# Designing an antibody Fv against a Comamonadaceae terminase

The target was a terminase from Comamonadaceae, possibly a single domain of the full protein.

Target sequence: MRKRPTKPKPPTGLSSEARALWVATNDEYSFETAADFALLRQLCETLDRLREIQVAIKTGGLMVAGSQGQMRVNPLLQAEEAARRTILAHVRALRLTSTLEI

Starting heavy and light variable domains: VH: EVQLVESGGGLVQPGGSLRLSCAASGFTLSDYGIHWVRQAPGKGLEWVASIYLRKGATYYADSVKGRFTISADTSKNTAYLQMNSLRAEDTAVYYCARGGSFLSPLAYKYWGQGTLVTVSS VL: DIQMTQSPSSLSASVGDRVTITCRASQSVDVILAWYQQKPGKAPKLLIYSDSSLASGVPSRFSGSRSGTDFTLTISSLQPEDFATYYCQQLYDAPYTFGQGTKVEIK

Co-folded model of the target and the binder:
Amino acid sequence: MRKRPTKPKPPTGLSSEARALWVATNDEYSFETAADFALLRQLCETLDRLREIQVAIKTGGLMVAGSQGQMRVNPLLQAEEAARRTILAHVRALRLTSTLEI
Amino acid sequence: EVQLVESGGGLVQPGGSLRLSCAASGFTLSDYGIHWVRQAPGKGLEWVASIYLRKGATYYADSVKGRFTISADTSKNTAYLQMNSLRAEDTAVYYCARGGSFLSPLAYKYWGQGTLVTVSS
Amino acid sequence: DIQMTQSPSSLSASVGDRVTITCRASQSVDVILAWYQQKPGKAPKLLIYSDSSLASGVPSRFSGSRSGTDFTLTISSLQPEDFATYYCQQLYDAPYTFGQGTKVEIK
């Protein structure tokens, strides 16, 4: 007997990478609750935000000019770390037990 | 270096059985989906079966359901395809491939070199 | 089951030609489509994943695109090593079906 014919569609507005994450986790895991899908959506959205942050850091560099011309650490580095921690938290909450490759 | 090596192919009579092995190296098998794809002589690619090891989810093509069983032994980093009640139309080169995990591409990036299964009386 | 209808089944082309291969899904597969190249006696090689993303080590003359359920592989300037058979595959939902293949031959 073949498995169920329809999987939940990825939310609109996700990148191709995040849509692939949605599809892959639904093949491997059988999510059942609205809370699980809400967490998965947030995981996917956070991944897209992380990629945007990484592009901005690559473009702007690790050190940026402050308001008085002094060099300072790019504040996006903290945002990047926060996004990585959020991704890890959602991986744990959804009980995804793979090695992270972020 | 990621590698997949198939073994266990050969000549078998209709109704017979074979077990194919897919030995993986360079990655942890349980982190990825493992897939079997076959190709009959002169024909295209046909998906056969898939296993996702973290939850043990398995999927089969209708043409093999009930006759083939995909499994794995994570201690040996090896996936298997048990083929029973073999038919002439099962004659093909059988490839194993590594699919995606979450956070890696959904595609078969790594393939073995294939093992030939011939079902003939 | 999602059927992948690939066209043409074969084509003849010269080095330097632009080659286009089309794959149509019978229902939505989102962006979850891969393209493979296969040479005789060899395992398939991944070219494109997620409809348009280029796999590492694949030359930039290969590209993929999507319009709805229609997917296209383009080789912008065919090289001698590109004469092979090409397959699409949807990985949206099991069974993870392949197209029937397109053989690209020297003219």

Binder residues carry the prefix H: (heavy) or L: (light), and unprefixed residues belong to the target. Numbering runs sequentially along each chain and follows no antibody scheme.

The site centred on a helix bearing Ala20, Leu21, Val23, Ala24, Asp27 and Glu28. In the starting complex, CDR-H3 lay against this helix and reached nearby hydrophobic residues, including Leu47, Val91 and Leu100. CDR-H2 met the acidic end of the helix, while the light chain met its other end and Lys7.

All structures and binding changes described here were computed, and none was confirmed by measurement. Each round was compared with the reference, the best design up to that point.

## 1. H:Tyr32Lys

H:Tyr32, in CDR-H1, had no persistent contact with the target. In the prediction, H:Tyr32Lys appeared to improve binding, and the variant became the reference.

The lysine only grazed Glu28 and Ser98. Elsewhere, H:Asp31 gained a hydrogen bond to Thr97 and H:Lys55 bonded to the backbone of Asn26 and Glu28, while H:Tyr59 and L:Tyr96 lost their bonds to Asp27. A positive charge plausibly suited this acidic neighbourhood, even without a salt bridge.

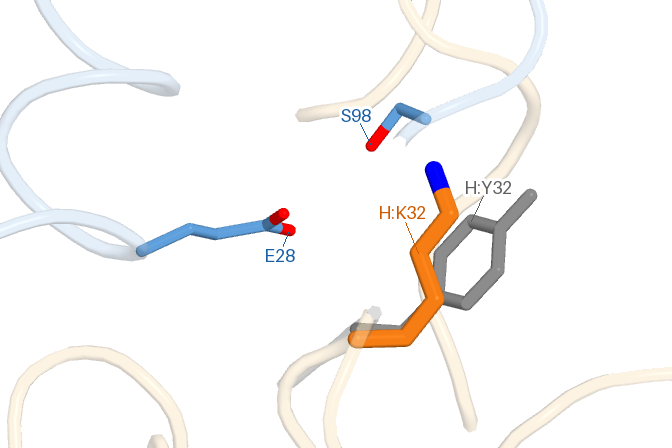
H:Tyr32Lys near Glu28 and Ser98, with the old binder laid onto the new pose, the old side chain gray, the new one orange and target residues blue. Only one of the repeated predictions is pictured each time, with dashes for its possible hydrogen bonds; some don't hold up in repeat predictions, and the text doesn't count them.

## 2. H:Arg54Tyr

H:Arg54, in CDR-H2, rested against Tyr29 and Thr97 and hydrogen-bonded to Thr97 and the backbone of Arg95. With H:Arg54Tyr, the complex was predicted to form far less readily, so the arginine stayed.

The variant could not be placed reliably on the target, leaving no new contacts to interpret. A rigid ring probably could not replace the reach and hydrogen-bond donors of arginine.

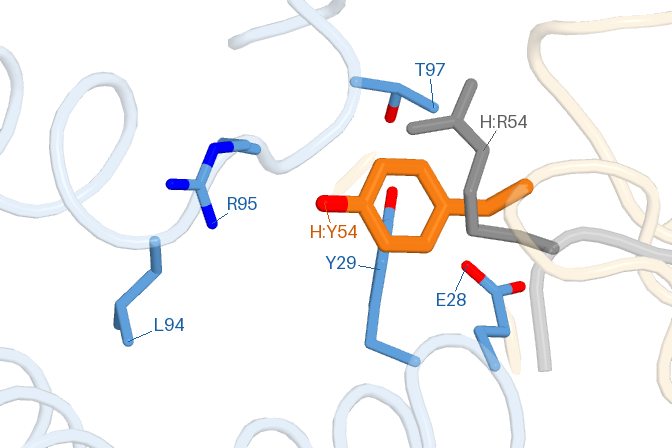
H:Arg54Tyr with Glu28, Tyr29, Arg95 and Thr97.

## 3. H:Leu103Val and L:Tyr92Asn

H:Leu103, in CDR-H3, lay against Leu21, Leu47, Glu101 and Ile102. L:Tyr92, in CDR-L3, touched Val23 and bonded to Lys7 through its own backbone. The double variant probably bound better, according to the model, and both mutations were carried forward.

The valine made only light contact with Glu17, Arg51, Glu101 and Ile102. The asparagine kept the Lys7 bond but left Val23. Meanwhile, H:Phe102 exchanged Thr25 and Leu96 for Leu43. Smaller side chains may have let the loops settle differently, but neither mutation was tested alone, so neither could be credited.

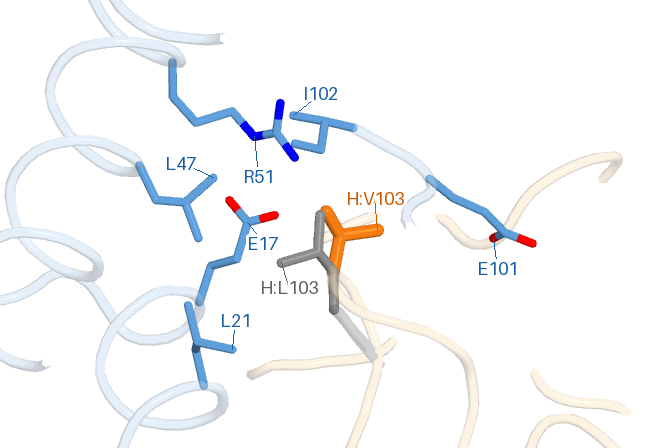
H:Leu103Val with Glu17, Leu21, Leu47, Arg51, Glu101 and Ile102.

## 4. H:Lys32Tyr

H:Lys32 only brushed Glu28 in the reference. Per the model, restoring the tyrosine probably lowered affinity sharply, and the lysine was retained.

The tyrosine found no lasting contact, and the pose shifted. H:Phe102 moved from Leu43 and Ile87 to Leu96 and Ser98, and H:Tyr52 left Glu28, although H:Arg54 gained a salt bridge there. Together with round 1, this suggested that the lysine helped position the binder despite touching so little.

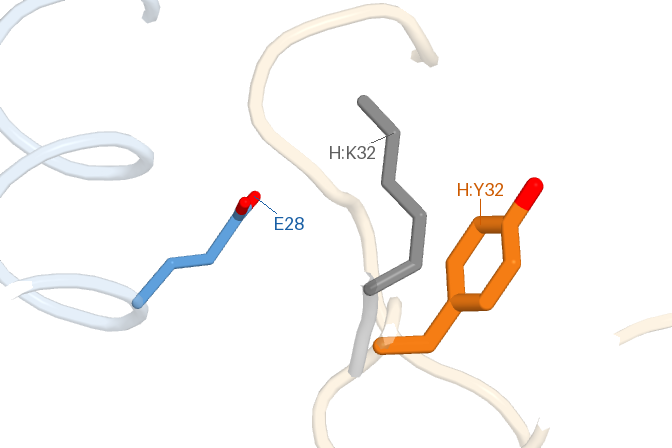
H:Lys32Tyr beside Glu28.

## 5. H:Leu106Glu

H:Leu106, in CDR-H3, covered Ala20, Val23 and Ala24 on the helix. H:Leu106Glu appeared to impair predicted binding severely and was not kept.

No dependable pose emerged. These small nonpolar residues offered a carboxylate no partner, so burying it would likely be costly, and nearby Asp27 may have added repulsion.

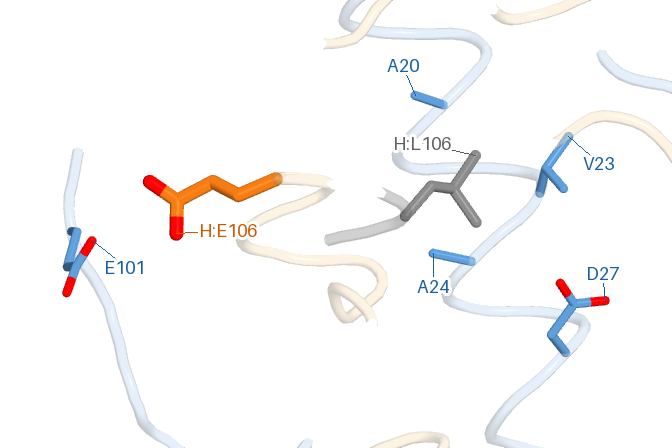
H:Leu106Glu, laid onto the earlier design's pose, with Ala20, Val23, Ala24, Asp27 and Glu101.

## 6. H:Leu106Phe

The same leucine on Ala20, Val23 and Ala24 was next changed to phenylalanine. The complex was expected to form much less readily, and the reference stood.

Again the model could not settle on a pose. Hydrophobicity alone was evidently insufficient, perhaps because a broad, flat ring fitted this patch less well than a branched aliphatic chain.

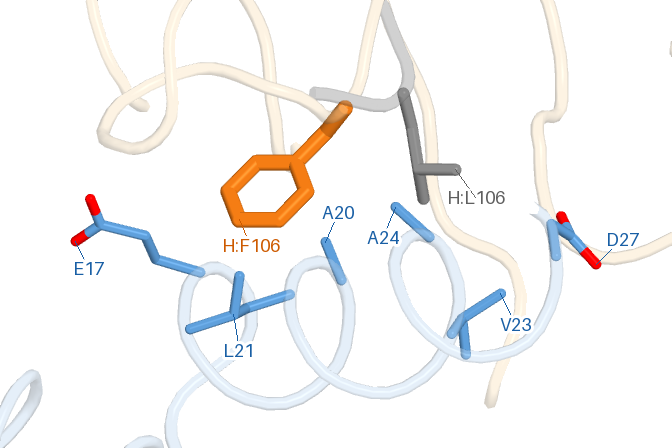
H:Leu106Phe with Ala20, Leu21, Val23 and Ala24.

## 7. L:Val29Ile

L:Val29, in CDR-L1, made no sustained contact with the target. The L:Val29Ile variant was predicted to bind worse and was set aside.

The isoleucine did not reach the target either. L:Val31 and L:Ile32 lost their contacts with Arg19, while L:Asp30 gained a salt bridge to it. The extra bulk may have nudged the loop, though these mixed changes did not clearly explain the result.

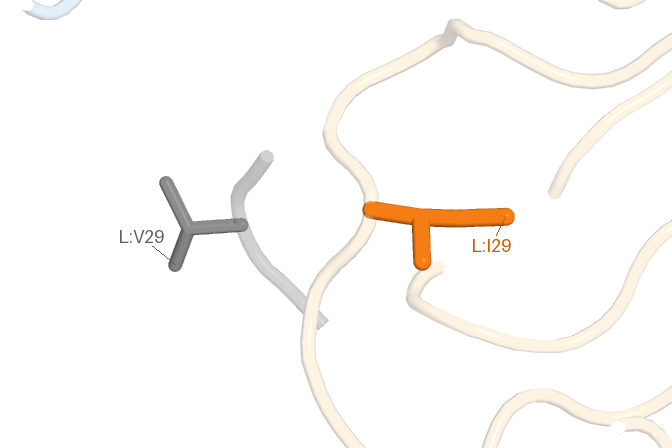
L:Val29Ile, with the old binder laid onto the new pose and no target residue close enough to draw.

## 8. H:Leu106Tyr

Here tyrosine replaced H:Leu106, the residue spanning Ala20, Val23 and Ala24. By the model's estimate, this probably reduced affinity greatly, so the leucine remained.

The tyrosine touched only Ala24, and new hydrogen bonds from H:Asp31 and H:Gly33 did not compensate. With an acid and both aromatics faring poorly, the patch seemed to need leucine's shape as well as its nonpolar character.

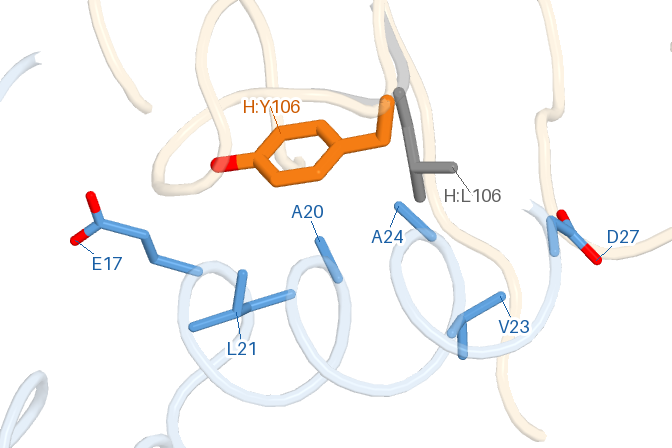
H:Leu106Tyr with Ala20, Val23, Ala24 and Asp27.

## 9. H:Lys32Tyr and H:Pro105Ile

H:Lys32 sat at the edge of Glu28, and H:Pro105, in CDR-H3, rested on Ala24. Together, the mutations appeared to weaken modelled binding greatly, and neither was adopted.

The tyrosine just reached Glu28, while the isoleucine had no stable contact. The pose shifted, with H:Phe102 leaving Leu43 and Ile87 as in round 4. Because H:Lys32Tyr alone had already caused a large predicted loss, the isoleucine's own effect could not be judged.

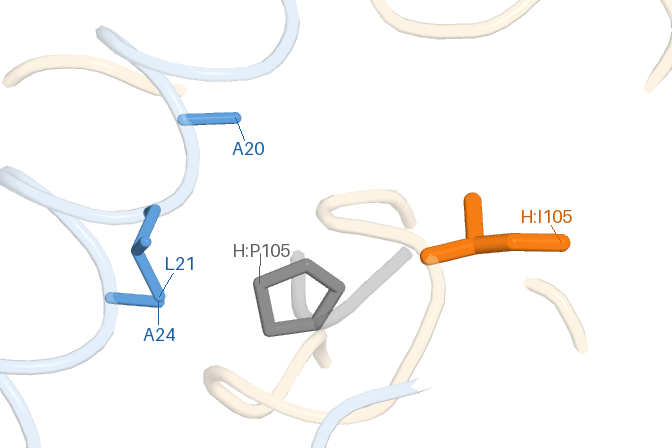
H:Pro105Ile with Ala20, Leu21 and Ala24.

## 10. L:Tyr49Asn

L:Tyr49, a framework residue, lightly touched Glu17. With L:Tyr49Asn, the complex was predicted to form about as readily, and the reference was unchanged.

The shorter asparagine lost that contact, and H:Lys55 came away from Asp27 and Glu28. The tyrosine's glancing touch apparently contributed little in this design.

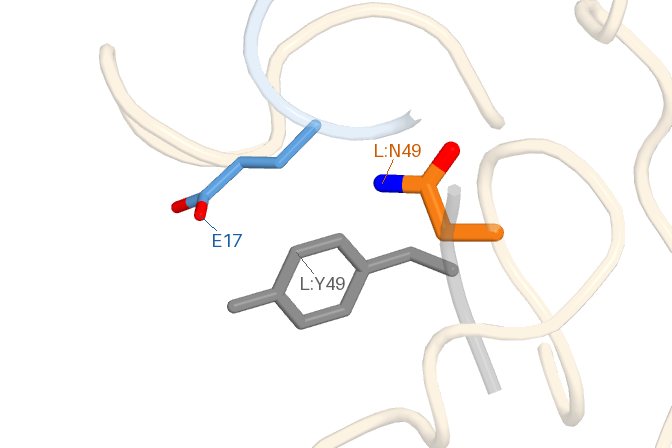
L:Tyr49Asn near Glu17.

## 11. L:Ser50Gly

L:Ser50, in CDR-L2, fitted against Ser16 and Glu17. The L:Ser50Gly variant probably bound far worse, by prediction, and was discarded.

Glycine held neither contact, and a new salt bridge from H:Arg98 to Glu101 did not make up the loss. Removing even this small side chain may have left a gap at the start of the helix or made the loop too flexible.

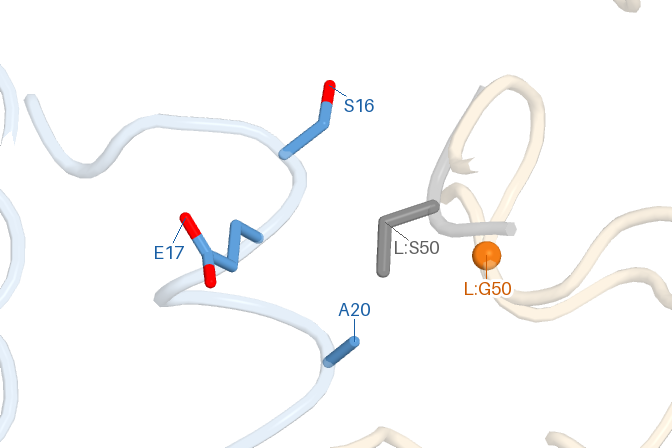
L:Ser50Gly with Ser16, Glu17 and Ala20.

## 12. H:Pro105Arg

The target contact of H:Pro105 was confined to Ala24. Per the model, H:Pro105Arg probably boosted affinity, and the variant became the reference.

The arginine kept Ala24, lay along Glu28 and formed a salt bridge with it, and hydrogen-bonded to the backbone of Thr97. H:Val103 also settled onto Glu17 and Leu47, and L:Tyr49 bonded to Glu17. The long side chain likely reached surface that proline could not, whereas the shorter isoleucine had found no partner in round 9's shifted pose.

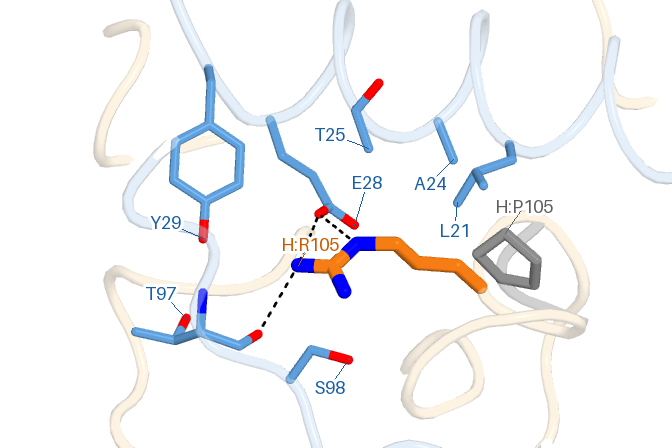
H:Pro105Arg with Ala24, Glu28, Tyr29 and Thr97.

## 13. H:Ser104Lys

H:Ser104, in CDR-H3, hydrogen-bonded to Glu101 through both its backbone and its side chain. In the computed complex, H:Ser104Lys appeared to impair binding heavily, and the serine was kept.

The lysine made no lasting contact, despite the neighbouring acid. Opposite charge was not enough: the site probably required a short hydrogen-bond donor in just the right place.

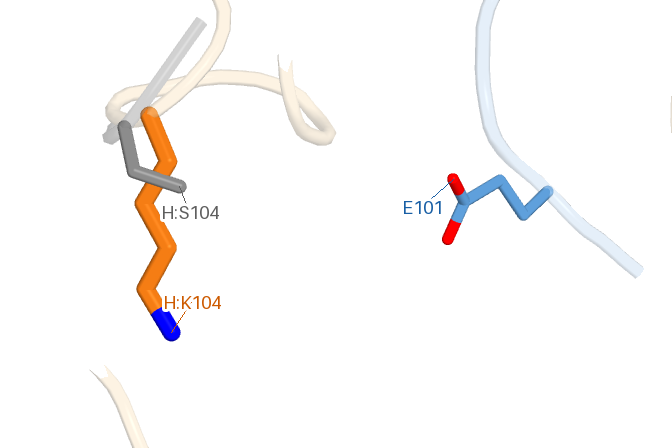
H:Ser104Lys beside Glu101.

## 14. H:Arg105Trp

H:Arg105 touched Ala24, paired with Glu28 and bonded to the backbone of Thr97. With tryptophan in its place, the complex was expected to form about as readily, and the arginine stayed in the reference.

The tryptophan gave up those polar bonds but spread over Ala24, Thr25, Glu28, Tyr29 and Thr99. The salt bridge was therefore not essential. Broad packing seemed able to replace it, suggesting that this position rewarded a large side chain with long reach.

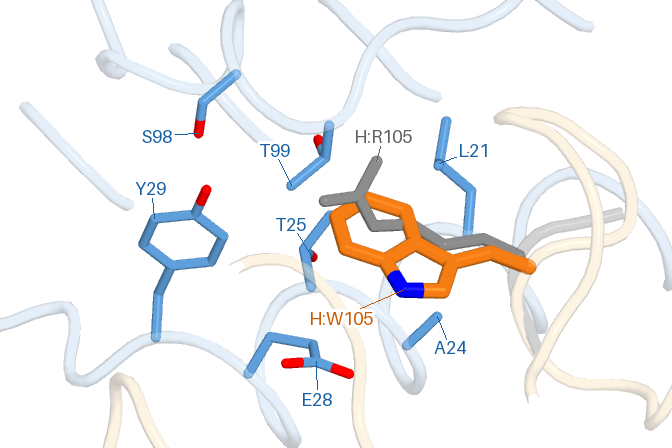
H:Arg105Trp with Ala24, Thr25, Glu28, Tyr29 and Thr99.

## 15. H:Ser101Asp

H:Ser101, in CDR-H3, leaned on Thr99. The H:Ser101Asp variant was predicted to bind better and became the reference.

The aspartate kept Thr99 and gained a hydrogen bond from its backbone to Glu101, although this placed like charges close together. H:Val103 added a backbone-to-backbone bond with Glu101 and packed against Ile102, while leaving Glu17. Closer pairing of CDR-H3 with the target's terminal loop may have outweighed the repulsion.

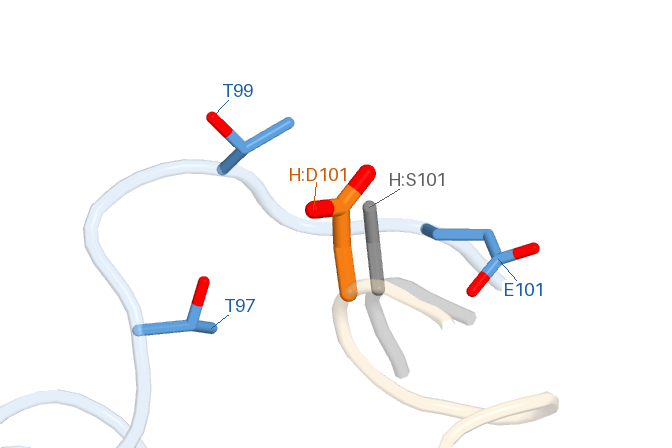
H:Ser101Asp with Thr97, Thr99 and Glu101.

## What the target favored

The best design came from round 15 and carried H:Tyr32Lys, H:Ser101Asp, H:Leu103Val, H:Pro105Arg and L:Tyr92Asn. It was predicted to bind far better than the starting design, with a confidently modelled interface.

Final sequences: VH: EVQLVESGGGLVQPGGSLRLSCAASGFTLSDKGIHWVRQAPGKGLEWVASIYLRKGATYYADSVKGRFTISADTSKNTAYLQMNSLRAEDTAVYYCARGGDFVSRLAYKYWGQGTLVTVSS VL: DIQMTQSPSSLSASVGDRVTITCRASQSVDVILAWYQQKPGKAPKLLIYSDSSLASGVPSRFSGSRSGTDFTLTISSLQPEDFATYYCQQLNDAPYTFGQGTKVEIK

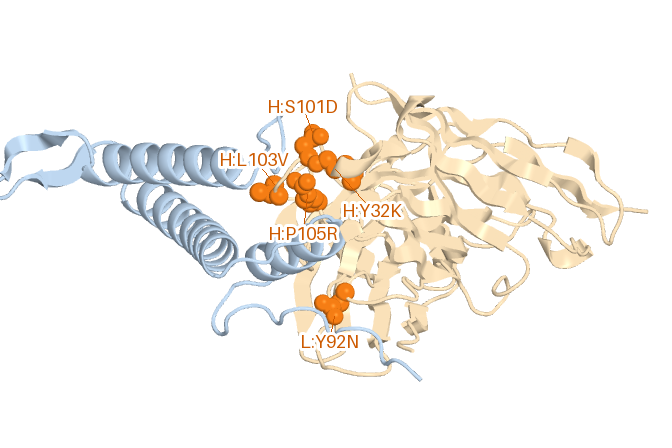
The whole final complex, with the target pale blue, the binder pale orange and side chains that differ from the start as orange spheres.

The predictions favored an interface carried by CDR-H3. H:Phe102, never itself mutated, lay among Leu21, Leu43, Ile87, Val91 and Leu100, with H:Val103 on Leu47 and Ile102. H:Leu106 suited the small nonpolar patch of Ala20, Val23 and Ala24. H:Ser104 and the backbone of H:Asp101 to H:Val103 held Glu101 through hydrogen bonds.

Around Glu28 and Tyr29, the model preferred H:Lys32, H:Arg54 and a large residue at H:105, either arginine or tryptophan. On the light chain, it favored L:Ser50 beside Glu17 and L:Val29 within CDR-L1, while L:49 tolerated asparagine when tested.

The predictions argued against tyrosine at H:32 or H:54, an acid or an aromatic ring at H:106, lysine at H:104, glycine at L:50 and isoleucine at L:29.